Mutations in a nanobody designed against an RBP11-like protein

The target is an archaeal DNA-directed RNA polymerase RBP11-like dimerisation domain-containing protein.

Target sequence: MIKMEKVVFEKNKIKLMFKPFDQGMLNAINKKIWEDKSVKKSGFQVTHPEVGEAIFTLETEKTDAKKVWNNAVAELKKQFKEISN

Starting nanobody, numbered sequentially along the chain: QVQLVETGGGLVQAGGSLRLSCAASGRTFSTHPMAWFRQAPGTEREFVALIDPVDDTEYADSVKGRFVISRDNDKNMAYLQMNSLKSEDTAIYYCGAGGLLLLGDDPDPDSYDYWGQGTQVTVSS

Modelled complex:
């Protein structure tokens, strides 16, 4: 079962923990995020490889970081049939 | 194949409590926002509560402090605990599920891709 937890949740900065993480999914989301001009920092790193834990960080300038995240996910929705299975 | 099914509705006296359940099948919704909306006759569908994949919650002002949304991802369920019920809470309650990985989502019903058929809650005085 995929778990998704907030680590940092601020207007212009979010950190999300994934366990297990899907590298292809996070890479695709990150690539889409960087298309938004408000992005200052975006990427993920594996923190506990033995349990598949990773933390994704997103920092934005003016735009709400949650909105940038949701935009990226929505744009990828048409390309994915089932991400969570 | 994907279904959301609401249960737990019924007739209750003002001041009473009910717990609604939303059973999801056909896929796992643990990384989807889930929400409850309601609709009384002659009105538009009204946002009640949401819970997103990181367990952030939002409530309509009319239910704050009285209703609690929760989820059980192991059972693929969402719940709405309704306390201190009032006659104006009488409505059909609908469970909705949003897009994969969306965070702190909008109370706009257009943000939800899947809907149940609803369960009637009637609060009598």

All structures and binding effects here are computed predictions, not experimental findings.

Q: Assume the nanobody has aspartate in place of Leu103, in CDR3. Is binding predicted to drop?

A: Yes, it is predicted to drop sharply. Leu103 nestles among the target's Met4, Phe9, Leu16, Lys66 and Trp69, and its backbone hydrogen-bonds to the target's Asn70. With aspartate, the model finds no reliable pose, probably because burying a charge in this largely hydrophobic pocket is costly. The starting design remains the best so far.

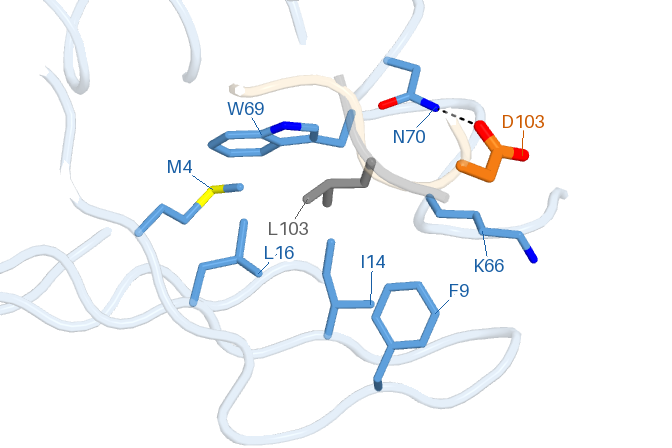
Aspartate in place of Leu103 near the target's Met4, Phe9 and Trp69, with the old side chain gray, the new one orange and target residues blue. Dashes in these pictures mark polar contacts in a single prediction; the discussion ignores those that don't recur across predictions.

Q: Are arginine in place of Pro53 and glycine in place of Asp113 likely to hurt the interaction?

A: Yes, the predicted harm is large, and both are discarded. Pro53, in CDR2, rests against the target's Met4, while Asp113, in CDR3, forms a salt bridge with the target's Lys77. Glycine cannot make that bridge, and arginine brings charge to a nonpolar contact. The binder's position becomes uncertain, and the two effects cannot be separated.

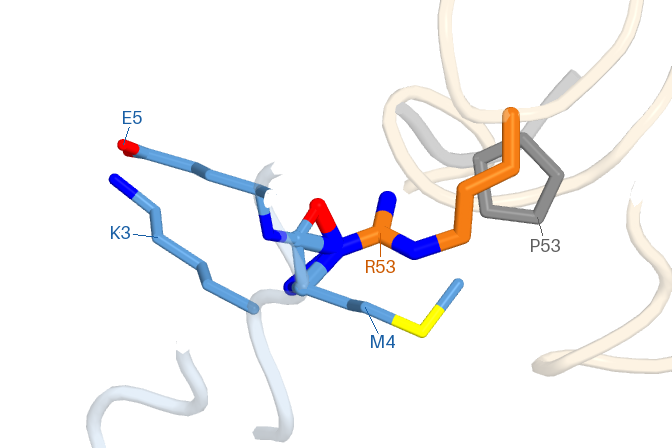
Arginine in place of Pro53, with the target's Lys3, Met4 and Glu5.

Q: What's the verdict on tyrosine in place of Leu103?

A: Unfavorable, with weaker predicted binding, so leucine stays. No dependable pose emerges. Tyrosine does less harm than aspartate, perhaps because it is mostly nonpolar, but its rigid ring and hydroxyl may fit poorly between the target's Phe9 and Trp69.

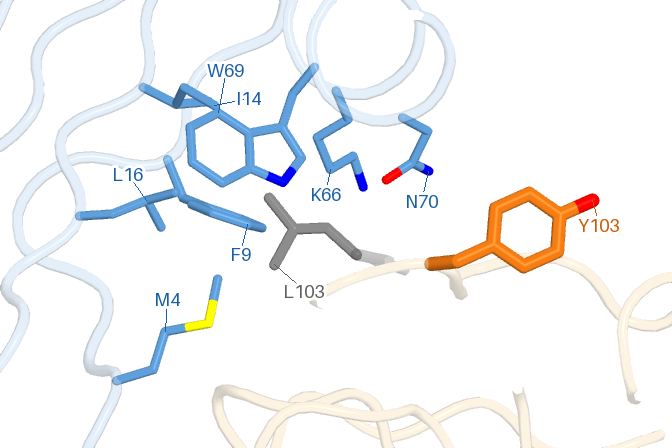
Tyrosine in place of Leu103, laid onto the earlier pose near the target's Phe9, Leu16 and Trp69.

Q: In the model, does tyrosine in place of Leu101 tighten or loosen the complex?

A: It loosens the modelled complex and is dropped. Leu101, in CDR3, touches the target's Met4, Met25 and Val73 and makes a backbone hydrogen bond to its Trp69. The variant cannot be placed with confidence. One possibility is that these greasy surroundings offer the hydroxyl no partner.

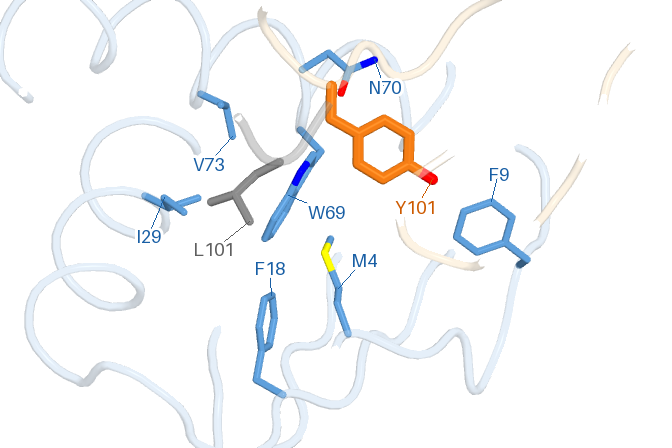
Tyrosine in place of Leu101, laid onto the earlier pose near the target's Phe18, Ile29 and Trp69.

Q: Does serine in place of Thr28 cost anything in predicted binding?

A: No, predicted binding holds about level. Thr28, in CDR1, has no stable contact, and serine only grazes the target's Met1. The binder's Ser30 gains a hydrogen bond to the backbone of the target's Ile2, without evident benefit. The mutation is not kept.

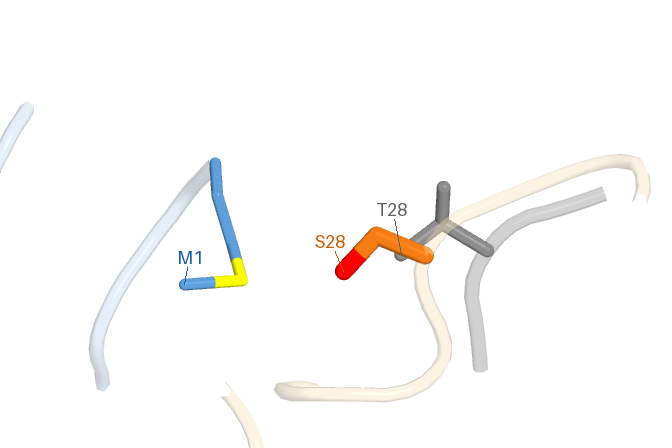
Serine in place of Thr28, with the target's Met1.

Q: Assume the binder has glycine in place of Arg27 and methionine in place of Pro53. Is binding predicted to drop?

A: Yes, it is predicted to drop, and neither is retained. Arg27, in CDR1, makes no lasting contact, whereas Pro53 meets the target's Met4. The model settles on no pose. Either mutation could make its loop more flexible, so neither can be singled out.

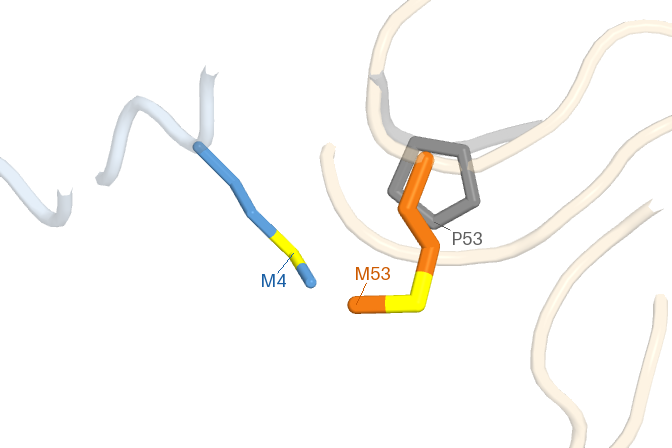
Methionine in place of Pro53, laid onto the earlier pose beside the target's Met4.

Q: Is leucine in place of Pro53 likely to hurt the interaction?

A: Yes, it is predicted to hurt badly, so proline stays. Leucine could in principle pack against the target's Met4, yet no trustworthy pose results. This isolated mutation suggests that hydrophobicity is not enough, and that proline's compact ring may hold CDR2 in shape.

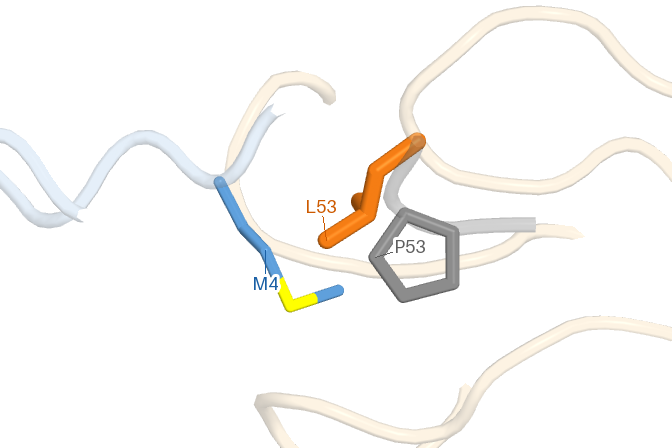
Leucine in place of Pro53, beside the target's Met4.

Q: What's the verdict on arginine in place of Asp56?

A: Unfavorable: predicted binding weakens, and the mutation is set aside. Asp56, in CDR2, lies against the target's Lys6 and forms a salt bridge with it. Arginine leaves the pose uncertain, plausibly because it puts a long, positive side chain beside that positive lysine.

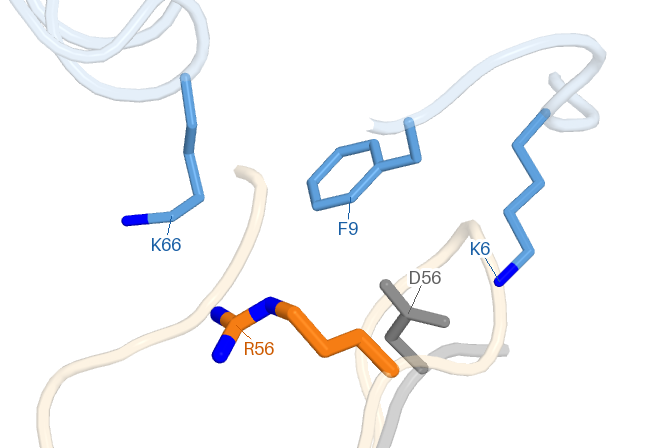
Arginine in place of Asp56, with the target's Lys6, Phe9 and Lys66.

Q: In the model, does valine in place of Gly104 tighten or loosen the complex?

A: It loosens the modelled complex, so glycine stays. Gly104, in CDR3, only brushes the target's Lys66, and valine yields no convincing pose. So light a contact explains little, though the loop may need glycine's backbone freedom next to Leu103.

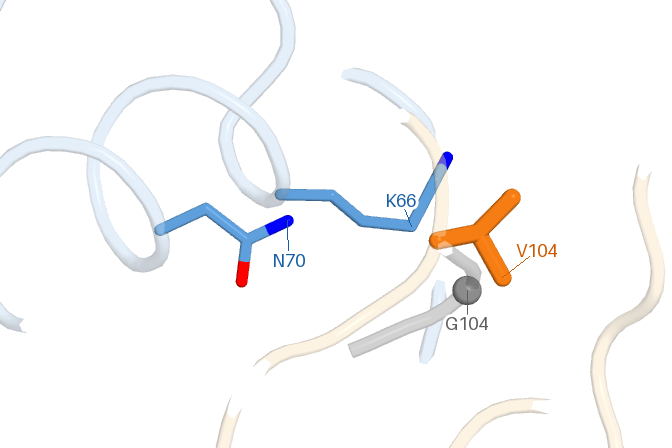
Valine in place of Gly104, with the target's Lys66 and Asn70.

Q: Do asparagine in place of Thr28 and tryptophan in place of Leu101 cost anything in predicted binding?

A: No, predicted binding is about unchanged. Asn28 just skims the target's Met1. Trp101 keeps leucine's contacts and adds packing against the target's Phe18, Leu26, Ile29 and Trp69. There is apparently room for a large ring, so size alone is unlikely to explain the tyrosine result. The wider contact brings this pair no net gain, and the starting design remains the best so far.

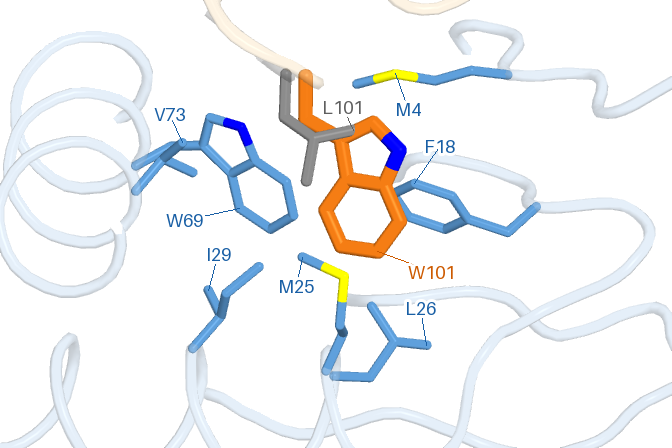
Tryptophan in place of Leu101, among the target's Phe18, Met25, Leu26, Ile29 and Trp69.

Q: Assume the binder has asparagine in place of Asp56. Is binding predicted to drop?

A: No, it is predicted to rise greatly, making this the best design so far. The salt bridge to the target's Lys6 becomes a hydrogen bond, and Asn56 packs against the target's Phe9, a contact the binder's Val54 gives up. The binder's Ser30 also gains its hydrogen bond to the target's Ile2 backbone. A neutral amide may sit more easily than a charge beside an aromatic ring while still partnering the lysine.

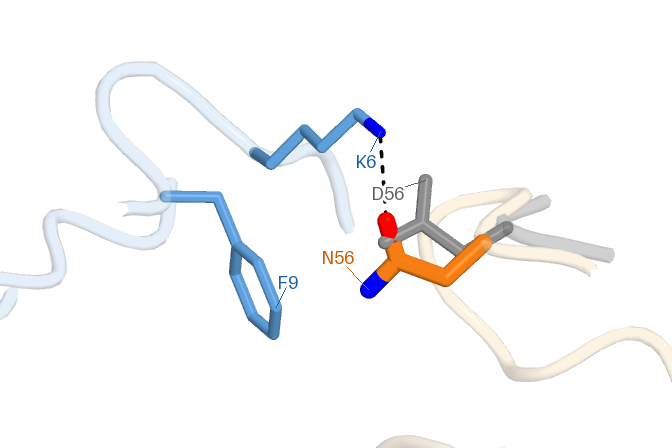
Asparagine in place of Asp56, with the target's Lys6 and Phe9.

Q: Is leucine in place of Asn56 likely to hurt the interaction?

A: Yes, the predicted loss is large, so asparagine stays. Leucine still touches the target's Phe9 but cannot hydrogen-bond to its Lys6. With a side chain of similar size, this points to the polar contact as important.

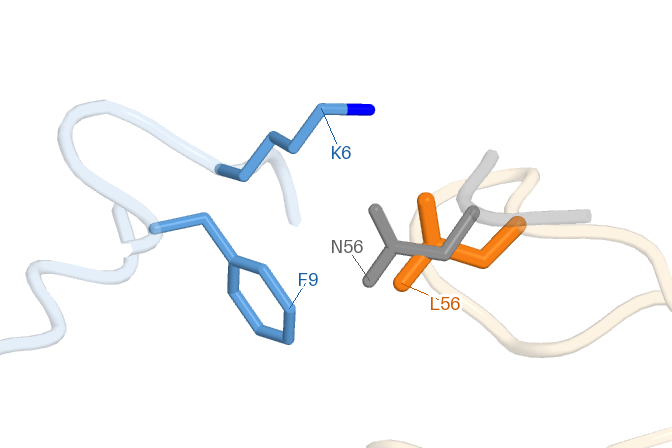
Leucine in place of Asn56, with the target's Lys6 and Phe9.

Q: What's the verdict on leucine in place of Asn56 together with tryptophan in place of Leu102?

A: Strongly unfavorable for predicted binding, and both are dropped. Leu56 again keeps only the contact with the target's Phe9. In CDR3, Leu102 lies against the target's helical Asn70 and Val73, while tryptophan touches just Asn70. Since Leu56 alone is very damaging, tryptophan's share is unclear.

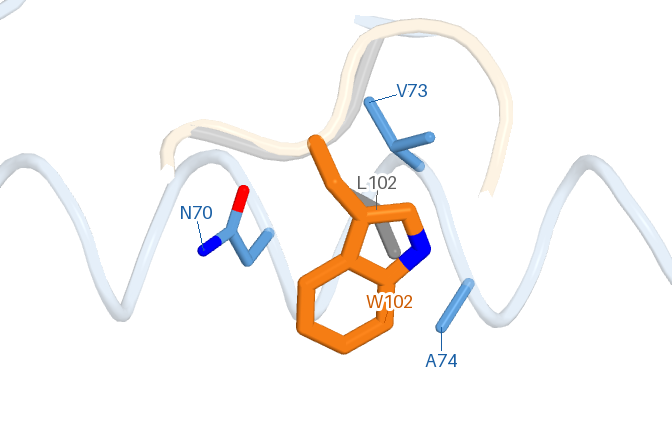
Tryptophan in place of Leu102, with the target's Asn70, Val73 and Ala74.

Q: In the model, do arginine in place of Pro53 and isoleucine in place of Val54 tighten or loosen the complex?

A: They loosen the modelled complex greatly and are not kept. Pro53 meets the target's Met4, and Val54 lies along its strand at Met4, Glu5 and Lys6. The variant has no reliable pose. This fits the other losses on replacing proline, but isoleucine's own effect is unknown.

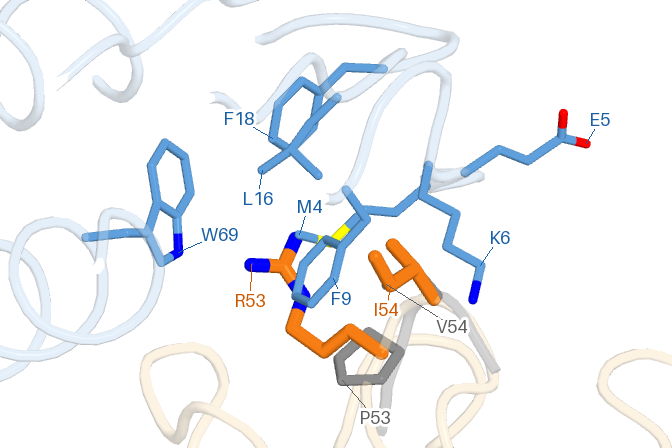
Isoleucine in place of Val54 and arginine in place of Pro53, laid onto the earlier pose near the target's Met4, Glu5 and Lys6.

Q: Does proline in place of Thr31 cost anything in predicted binding?

A: Yes, predicted binding falls, and proline is not adopted. Thr31, in CDR1, rests on the target's Ile2. Proline touches the target's Met4 instead, and the binder's Leu103 picks up packing there too. Losing the Ile2 contact, or constraining the loop, may outweigh those additions.

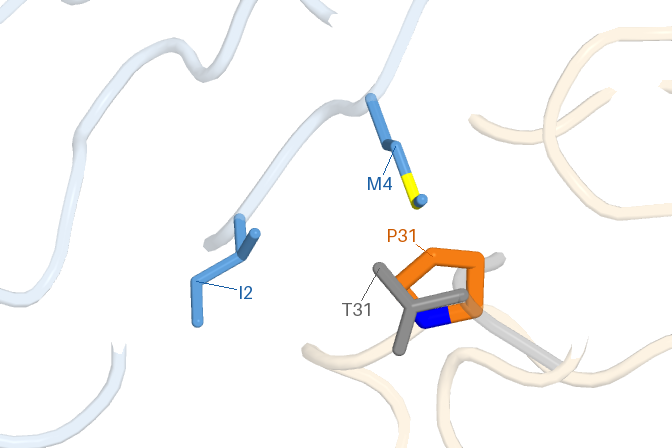
Proline in place of Thr31, with the target's Ile2 and Met4.

Q: Assume the binder has isoleucine in place of Thr31 and glycine in place of Asp106. Is binding predicted to drop?

A: No, it is predicted to rise, and both enter the best design so far. Ile31 keeps the contact with the target's Ile2 and reaches its Met4, although the binder's Thr28 loses a contact with the target's Met1. Position 106, in CDR3, makes no consistent contact before or after. Spanning two nonpolar residues is a plausible benefit, but neither mutation is tested alone.

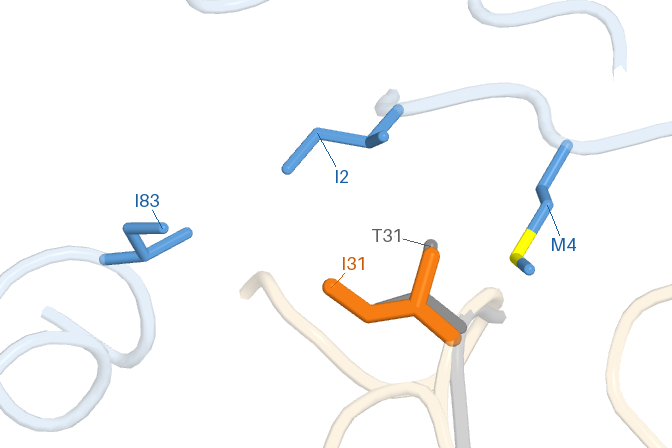
Isoleucine in place of Thr31, with the target's Ile2, Met4 and Ile83.

Q: Are glutamate in place of Asp105 and arginine in place of Asp108 likely to hurt the interaction?

A: Yes, the predicted interaction weakens, so both aspartates stay. Neither of these CDR3 residues has a stable target contact. Glu105 only grazes the target's Asn70, and Arg108 makes no steady contact either. The contacts do not explain the loss.

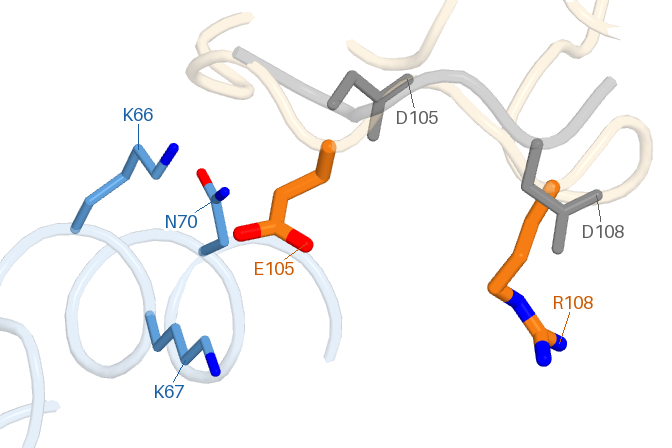
Glutamate in place of Asp105 and arginine in place of Asp108, with the target's Lys66, Lys67 and Asn70.

Q: What's the verdict on isoleucine in place of Leu102?

A: Favorable: predicted binding improves, and this becomes the best design so far. Both side chains lie against the target's Asn70 and Val73, so the contacts do not account for the gain. Isoleucine's branching may fit the helix surface better or steady the loop.

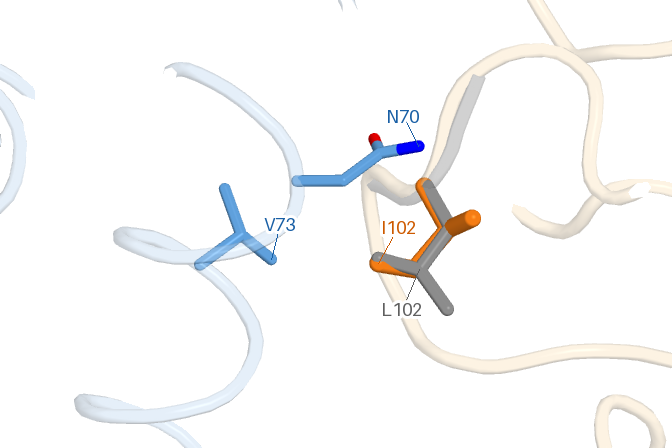
Isoleucine in place of Leu102, with the target's Asn70 and Val73.

Q: In the model, do valine in place of Ser30 and asparagine in place of Leu103 tighten or loosen the complex?

A: They loosen the modelled complex greatly, and neither is kept. Ser30 touches the target's Met1 and hydrogen-bonds to its Ile2 backbone, while Leu103 sits against its Met4, Phe9, Lys66 and Trp69. No credible pose remains. Valine lacks serine's hydroxyl and asparagine brings polarity into the pocket, so either or both could be responsible.

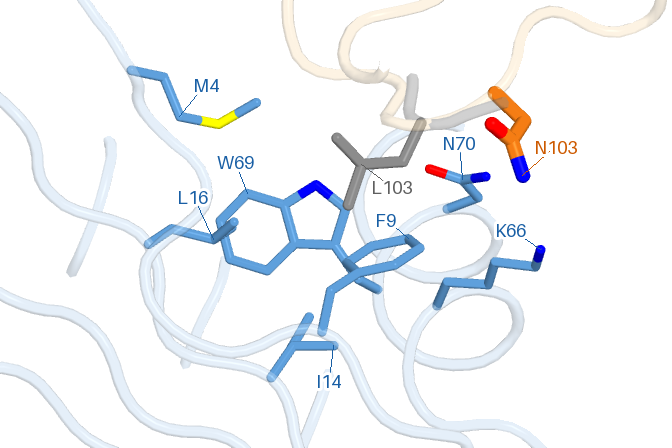
Asparagine in place of Leu103, among the target's Met4, Phe9, Leu16 and Trp69.

The best design overall carries Ile31, Asn56, Ile102 and Gly106. It is predicted to bind far better than the starting nanobody, with a confidently modelled interface.

Final sequence: QVQLVETGGGLVQAGGSLRLSCAASGRTFSIHPMAWFRQAPGTEREFVALIDPVDNTEYADSVKGRFVISRDNDKNMAYLQMNSLKSEDTAIYYCGAGGLLILGDGPDPDSYDYWGQGTQVTVSS

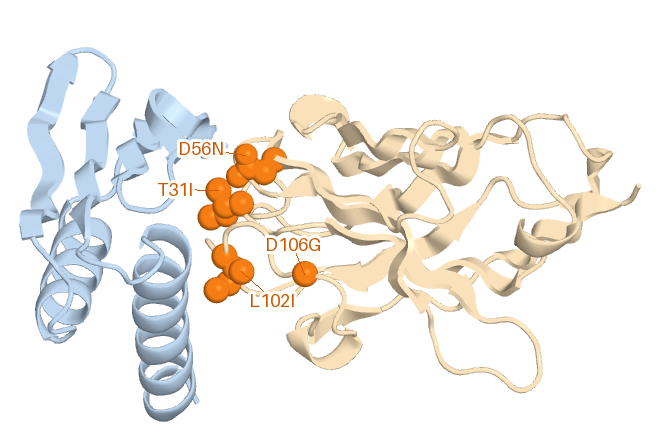
The whole final complex, with the target pale blue, the binder pale orange and side chains that differ from the start as orange spheres.

Against this target, the predictions favor aliphatic CDR3 side chains on the hydrophobic surface between its strands and helices. That means leucine at binder position 103 against the target's Met4, Phe9 and Trp69, and isoleucine at 102 against its Asn70 and Val73. Leucine suits 101, where tryptophan also appears tolerated. In CDR2 they favor proline at 53 and a neutral hydrogen-bonding side chain at 56, where asparagine serves the target's Lys6 and Phe9 together.

The favored design also spans the target's Ile2 and Met4 with Ile31, hydrogen-bonds to the Ile2 backbone with Ser30, follows the strand with Val54 and pairs Asp113 with the target's Lys77, though none of these is tested in isolation. The predictions argue against charged, polar or tyrosine side chains at 103, tyrosine at 101, replacing Pro53, arginine or leucine at 56, proline at 31 and valine at 104.